Designing a minibinder against an XRE-family transcriptional regulator

The target is a transcriptional regulator from Paenibacillaceae that contains an XRE-family helix-turn-helix domain.

Target sequence: MSLGKRLRQLRRQRKWSQEQVARQIGVTRSAYSHYEINSRQPVYDTICKLSVLFEVSIDYLINPDIEDVEPVKTKILLQLWQAMDEVDKDHTLNMMAHVVKQSTAEEY

Starting binder sequence: SNEGLTRAERKAKLILDIISIIGDIIQLIIEFIQLAFKYIEGLAQGISEEEKKKLQEQLKMYIQSIGDQIEEFINLLIEYRENFL

Here is the predicted structure of the unmutated complex.
């Protein structure tokens, strides 16, 4: 997914106008609208401001191969992790590593 | 809305925003038409399916952006009516 598509999706999910986003990151509405259609690329400083504004990683914004991380599932995993003692944490990591090794054909 | 601006200053800023967004919409329409002609010419010359798909996606993105700008334009007109008419 392109940078422009991700920006549009993130903005529309929050029901924000292009003007509202542009104002927050210190660019014109015209410049921001061109970021959303990939006709103009934001400079790194602007990408950083977008990352902060939308609460996503810079890598998520610029890497077309990264899929959305499910925020609800991530929060649940962190809550479960914090509830475990160290023995259970170690056991869980071993089980997760075993599952990953079985799922990938390239691993030995 | 605006940091300490007078009513007259807010009105002038809103008018300038309306003029600016009209210009932006016109520019996007021109760019869309230019891309559409490039796409039609490419079809006549036998472009690859990969390039055809890329051009179709770009055309879709322009349509979506024009729609978003029209929404903002309408909202600016409503603001002008409610606050200055």
């Amino acid at each position: 997914m392109s940078l422009g598509k991700r920006l549009r999706q993130l903005r529309r999910q929050r029901k924000w106008s292009q003007e509202q986003v542009a104002r927050q990151i210190g660019v014109t509405r015209s410049a921001y609208s061109h970021y959303e259609i990939n006709s103009r690329q934001p400079v790194y400083d602007t990408i950083c401001k977008l990352s902060v504004l939308f609460e996503v990683s810079i890598d998520y914004l610029i890497n077309p191969d990264i899929e959305d991380v499910e925020p609800v599932k991530t929060k649940i995993l962190l809550q479960l992790w914090q509830a475990m003692d160290e023995v259970d944490k170690d056991h869980t990591l071993n089980m997760m590593a075993h599952v990953v090794k079985q799922s990938t054909a390239e691993e030995y | 809305s605006n940091e300490g601006l007078t009513r007259a200053e807010r009105k002038a800023k809103l008018i300038l925003d309306i003029i600016s967004i009209i210009g932006d919409i016109i520019q996007l329409i021109i760019e869309f038409i230019q891309l559409a002609f490039k796409y039609i010419e490419g079809l006549a010359q036998g472009i690859s399916e990969e390039e055809k798909k890329k051009l179709q996606e770009q055309l879709k993105m322009y349509i979506q952006s024009i729609g978003d700008q029209i929404e903002e334009f309408i909202n600016l007109l409503i603001e002008y009516r409610e606050n200055f008419l």

The structures and outcomes below are all computed predictions, and none has been checked by experiment.

1. E71Q removes a negative charge from the binder's second helix. The starting design, our first incumbent, has no reliable placement on the target, so E71 has no contacts to assign. What verdict would you give E71Q for predicted binding? Result: Unfavourable; predicted binding goes down. The mutant is just as hard to place, which leaves the cause open.

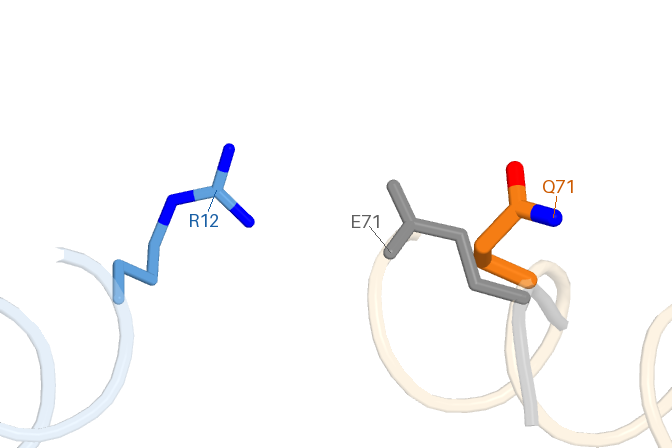
E71Q and target R12, with the old side chain in gray, the new one in orange and target residues in blue. The close-ups each come from a single predicted structure, whose polar contacts are dashed; the discussion ignores those that don't recur across predictions.

2. M61T puts a short, polar side chain in place of a second-helix methionine whose partners are likewise unknown. Does it leave predicted binding intact? Result: No, it impairs modelled binding. No trustworthy complex emerges, though threonine's smaller hydrophobic surface and weaker liking for helices could both count against it.

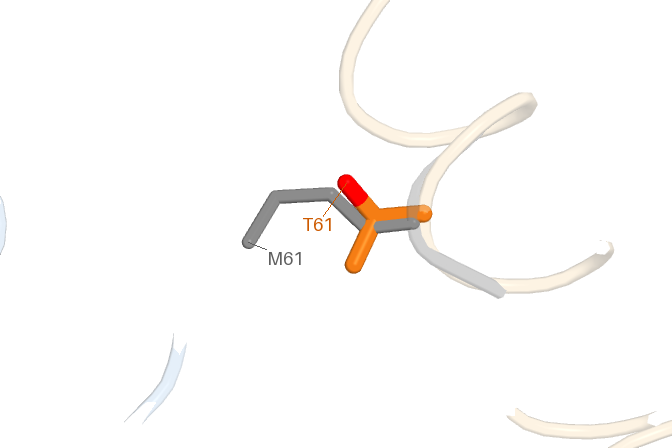
M61T, with the old binder laid onto the new pose and no target residue near enough to draw.

3. E57A trims another second-helix glutamate, also without assignable contacts, to a methyl group. Is this mutant predicted to bind better or worse than the incumbent? Result: Worse. Its position on the target remains uncertain. Removing an acid has again been costly, which may mean that the target favours negative charge on this helix.

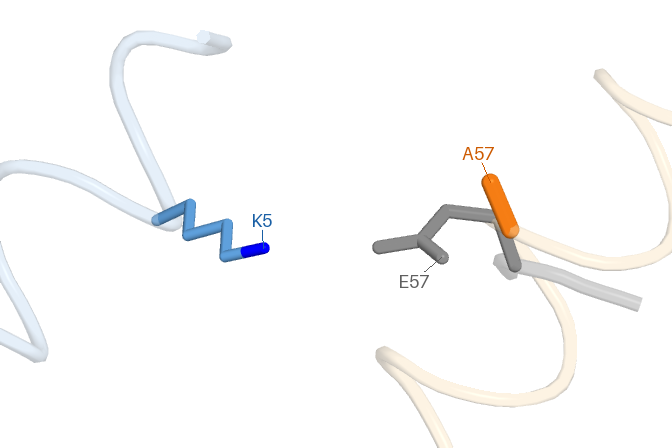
E57A beside target K5.

4. S65N exchanges a second-helix serine, with no established partners, for a somewhat longer amide. Would it strengthen the binder's modelled grip? Result: Yes, predicted binding is far stronger, and the complex now has a well-defined arrangement. N65 hydrogen-bonds to target Q18 and S33, including the backbone of S33, and lies against target I37. The amide probably anchors the helix by reaching donors and acceptors that serine cannot. This mutant becomes the incumbent.

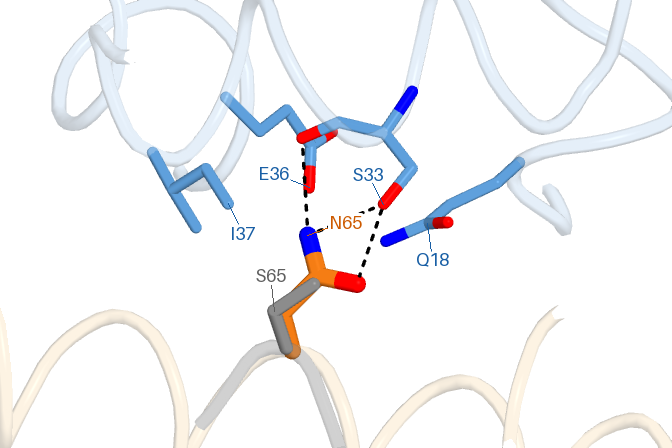
S65N among target Q18, S33, E36 and I37.

5. K13Q neutralises a first-helix lysine that sits near target R23, which is also positive. What is the predicted binding verdict on K13Q? Result: Unfavourable, with much weaker predicted binding. The mutant no longer settles convincingly on the target. Relieving a repulsion might be expected to help, so the contacts do not explain this loss.

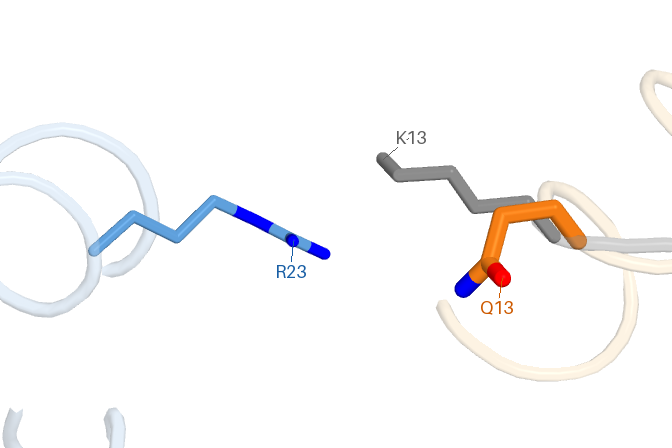
K13Q and target R23, with the mutant laid onto the earlier design's pose.

6. K13Y replaces the same lysine, next to target R23, with an aromatic ring. Does this mutant lose predicted affinity? Result: Yes, a great deal, and its docking becomes uncertain. Since both an amide and a ring fare badly, lysine may contribute something that its nearest target neighbour does not reveal.

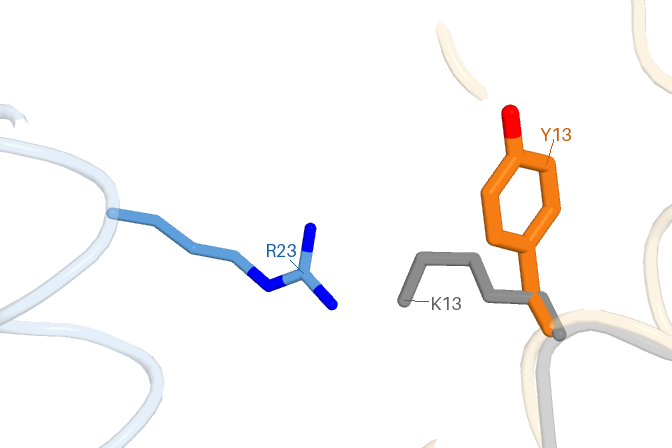
K13Y and target R23, with the mutant laid onto the earlier design's pose.

7. D17E lengthens a first-helix acid that forms a salt bridge with target R23 and lies near the negative target E19. How would you judge its effect on predicted binding? Result: Unfavourable; modelled binding goes down. E17 loses the salt bridge but stays close to E19, and binder E57 stops resting against target K5. The extra methylene seems to give up the attraction while retaining the repulsion.

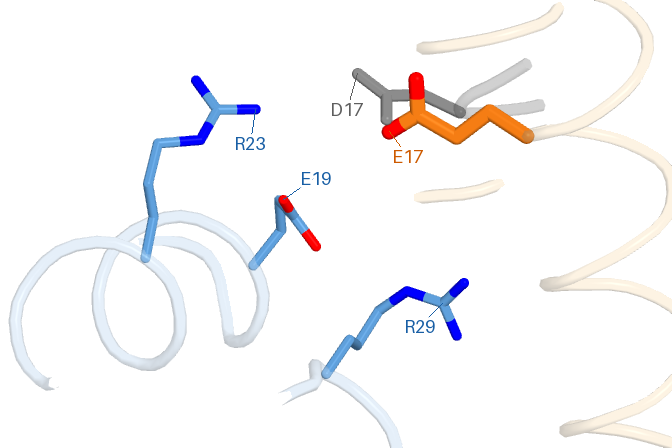
D17E with target E19, R23 and R29.

8. Q69Y puts a bulky ring on the second helix, where glutamine hydrogen-bonds to target Q18 and S33. Does predicted binding survive intact? Result: No, it is severely impaired, and no dependable bound structure remains. Tyrosine probably cannot reproduce the amide's hydrogen bonds, and it may crowd the patch that binder N65 also uses.

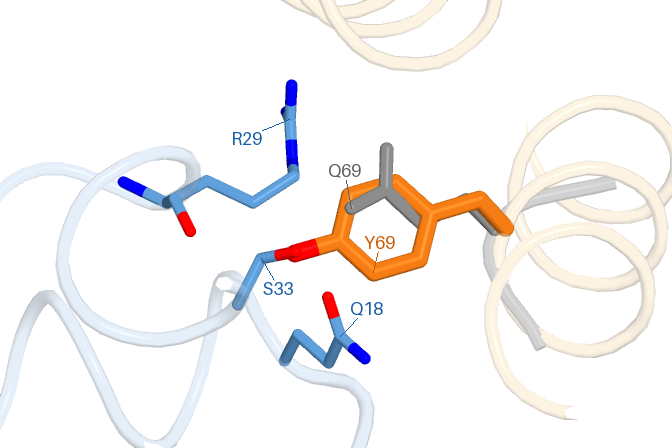
Q69Y with target Q18, R29 and S33, the mutant laid onto the earlier design's pose.

9. E57R reverses the charge of a glutamate that, in the incumbent, lies against target K5 and forms a salt bridge with it. Does this leave predicted binding better or worse? Result: Far worse. The mutant cannot be positioned with any certainty. Arginine would face a like charge, and the earlier decline with alanine also suggests that the acid itself is useful.

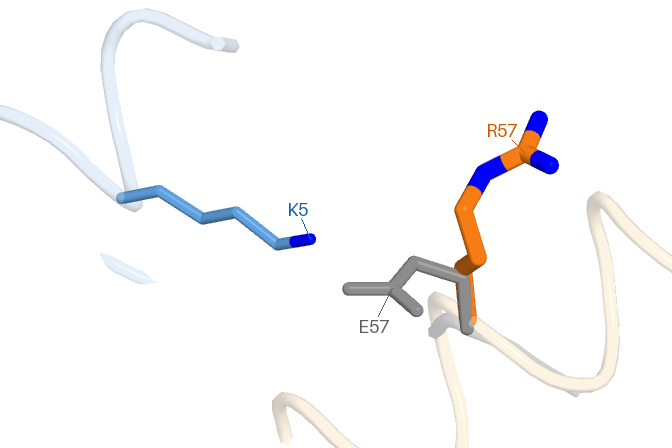
E57R and target K5, with the mutant laid onto the earlier design's pose.

10. E31R reverses a charge on the first helix, where E31 touches target H34 and hydrogen-bonds to it. Would it tighten the predicted grip? Result: No, the modelled grip is much weaker, and the binder's placement becomes unreliable. A likely reason is that arginine cannot accept a hydrogen bond from histidine as a carboxylate can.

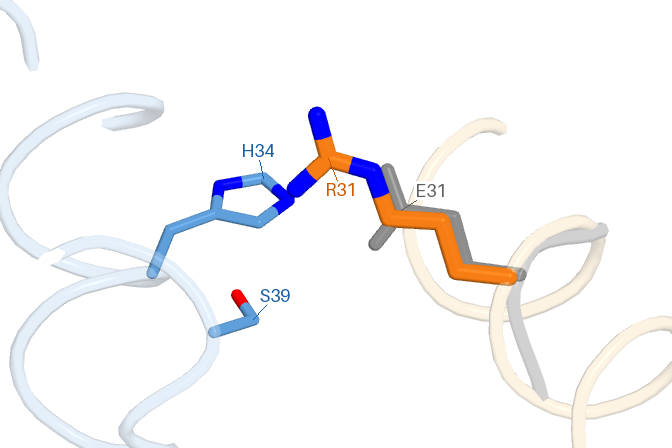
E31R with target H34 and S39, the mutant laid onto the earlier design's pose.

11. I21N makes a hydrophobic first-helix position polar. The isoleucine rests against target R29. What is the verdict on modelled binding? Result: Unfavourable, with far weaker predicted binding. N21 only grazes target Q18 and R29. Binder D17 gains a salt bridge to R29 and binder K13 is no longer close to target R23, but binder N65 loses its hydrogen bond to Q18. The hydrocarbon stretch of R29 appears to need a nonpolar surface to lean on.

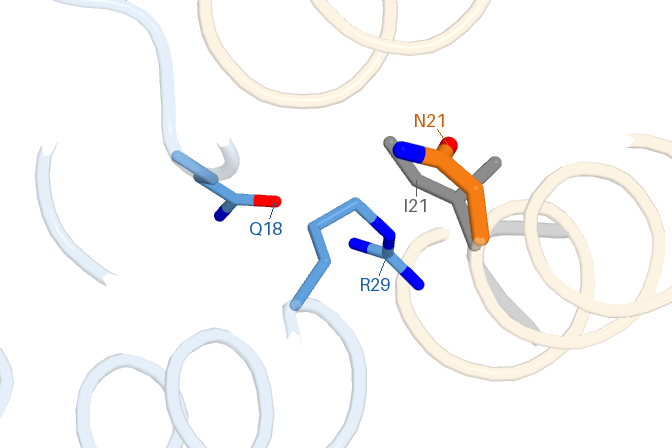
I21N with target Q18 and R29, the old binder laid onto the new pose.

12. Q64E adds a negative charge to the second helix, at a glutamine lying against target R8. Does the mutant lose predicted affinity? Result: No, it gains predicted affinity. E64 still lies against R8, and binder D17 is no longer close to target E19. No new salt bridge appears, so the benefit may come from broader attraction to target R8 and the nearby R11 and R12. This mutant, carrying S65N/Q64E, becomes the incumbent.

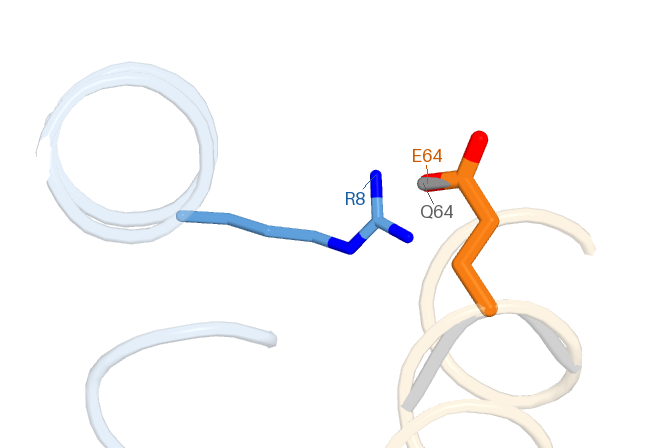
Q64E beside target R8.

13. I21L moves the branch point of the side chain that supports target R29. What verdict would you give it for predicted binding? Result: Neutral; predicted binding is about flat. L21 makes the same contact with R29. Set beside I21N, this suggests that hydrophobic bulk matters more here than exact shape. The incumbent keeps I21.

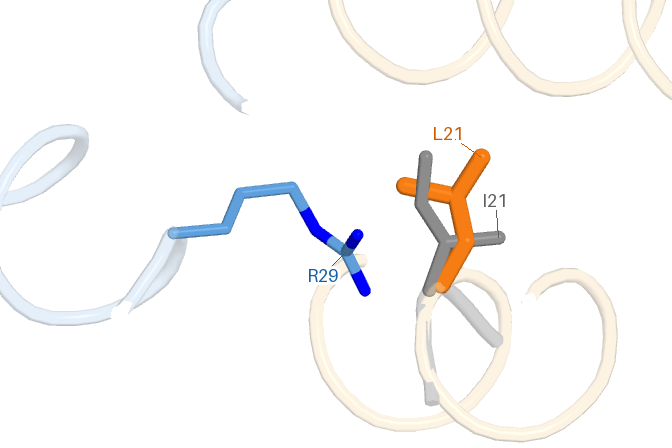
I21L beside target R29.

14. D68E lengthens a second-helix aspartate that forms salt bridges with target R8, R11 and R12 and sits near the negative target E36. Does it leave modelled binding intact? Result: No, predicted binding is badly impaired. E68 has the same neighbours and salt bridges, but other contacts disappear: binder M61 against target G4, binder N65's hydrogen bond to target Q18, and binder E71's salt bridge to target R12. Accommodating the longer acid plausibly shifts the helix.

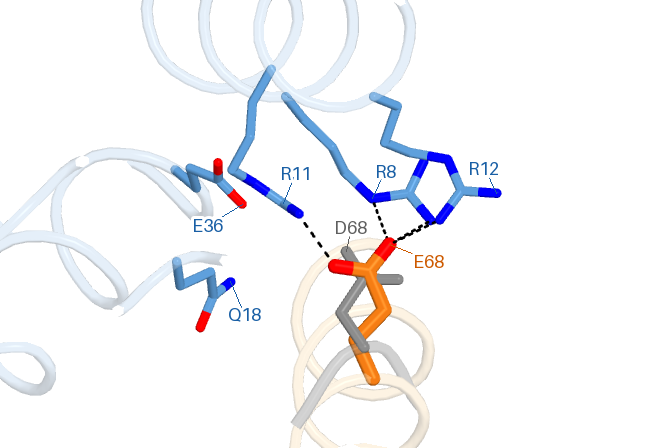
D68E among target R8, R11, R12, Q18 and E36.

15. L28I reshapes a first-helix leucine that only brushes target S33, H34 and I37. Is predicted binding better or worse than the incumbent's? Result: Neither; it looks about equal. I28 lightly touches H34 and I37. Binder D24 and Q69 now lie against target R29, with Q69 hydrogen-bonding to it, while binder S20 loses its bond to R29 and binder N65 and Q69 lose theirs to target Q18. These changes may offset one another, a reminder that a lost hydrogen bond need not be costly. The incumbent keeps L28.

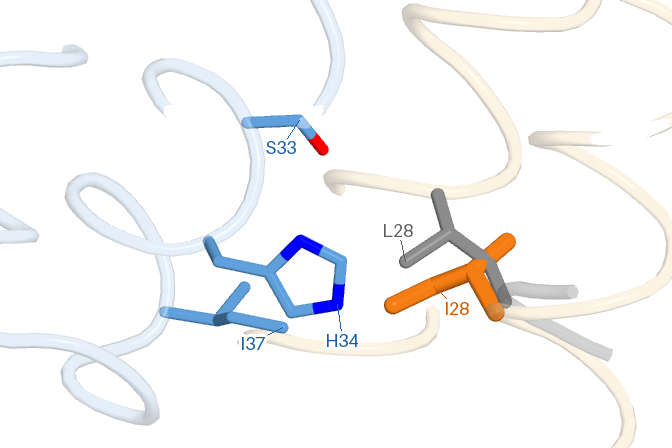
L28I with target S33, H34 and I37.

16. E31R is now made in the incumbent carrying Q64E, where E31 still touches and hydrogen-bonds to target H34. Would it strengthen the predicted grip in this setting? Result: No, it weakens the modelled grip, though less severely than before. R31 gives up H34 and just skims target S39. Binder Q69 trades its hydrogen bond to target Q18 for one to target R29, binder S20 loses its bond to R29, and binder E72 gains one to the backbone of target E19. The decline in both settings supports a real role for the E31–H34 pairing.

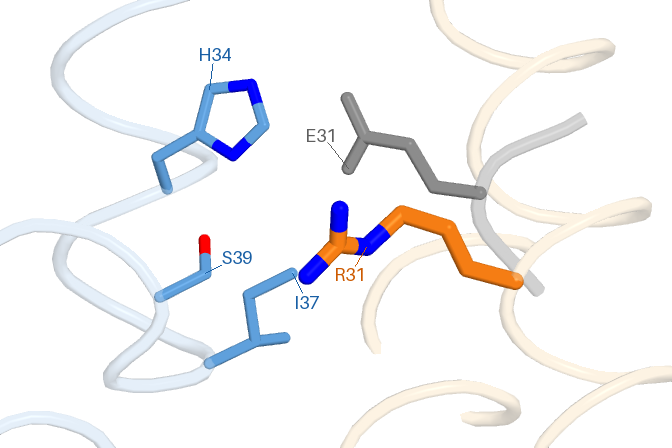
E31R with target H34, I37 and S39.

17. N65E puts a longer, charged side chain where asparagine touches target I37 and hydrogen-bonds to target Q18, S33 and the S33 backbone. What is the predicted binding verdict? Result: Unfavourable, with much weaker predicted binding. E65 keeps the I37 contact and the side-chain hydrogen bonds, and adds a salt bridge to target R8. However, it loses the backbone bond and lies near the negative target E36. Binder D68 is no longer near E36 but loses its salt bridge to target R11, and binder S20 loses its bond to target R29. The site probably needs a compact, neutral amide, which can donate hydrogen bonds as well as accept them.

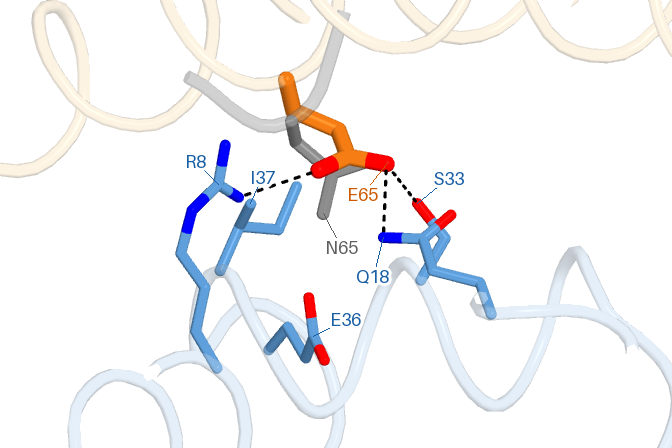
N65E among target R8, Q18, S33, E36 and I37.

The best design overall is Q64E/S65N. It has a confidently modelled interface and is predicted to bind far better than the starting design.

Final binder sequence: SNEGLTRAERKAKLILDIISIIGDIIQLIIEFIQLAFKYIEGLAQGISEEEKKKLQEQLKMYIENIGDQIEEFINLLIEYRENFL

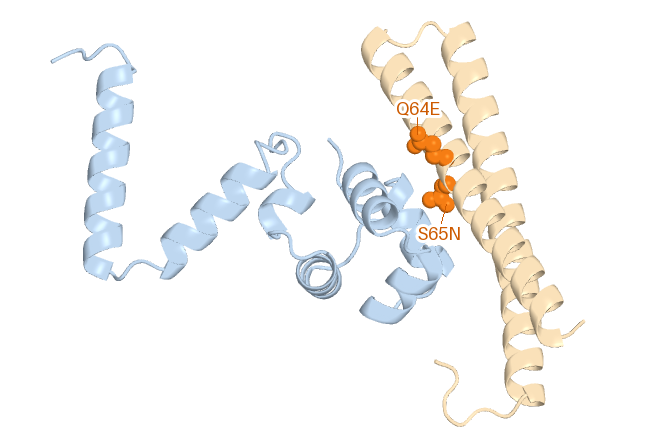
The whole final complex, with the target in pale blue, the binder in pale orange and the side chains that differ from the start as orange spheres.

The predictions favour a second helix that presents acids to the target's basic face: binder E57 to target K5, E64 to R8, D68 to R8, R11 and R12, and E71 to R12. Position 68 does much better with the shorter aspartate. Beside these acids, the predictions favour neutral amides at binder N65 and Q69, bonding to target Q18 and S33. Binder M61 covers target G4, K5 and I37, binder Y62 also meets I37, and binder E72 reaches target S17 and the Q18 backbone.

On the first helix, the predictions favour isoleucine or leucine at position 21 against target R29, which also engages binder S20 and D24, and glutamate at position 31 facing target H34. Position 28 accepts leucine or isoleucine. Binder K13 is worth keeping, although its role is unexplained.

The predictions argue against arginine at binder positions 31 and 57, longer acids at 17 and 68, asparagine at 21, tyrosine at 69 and glutamate at 65. On this target, added negative charge is predicted to help only where it fits, and a new salt bridge does not guarantee a better design.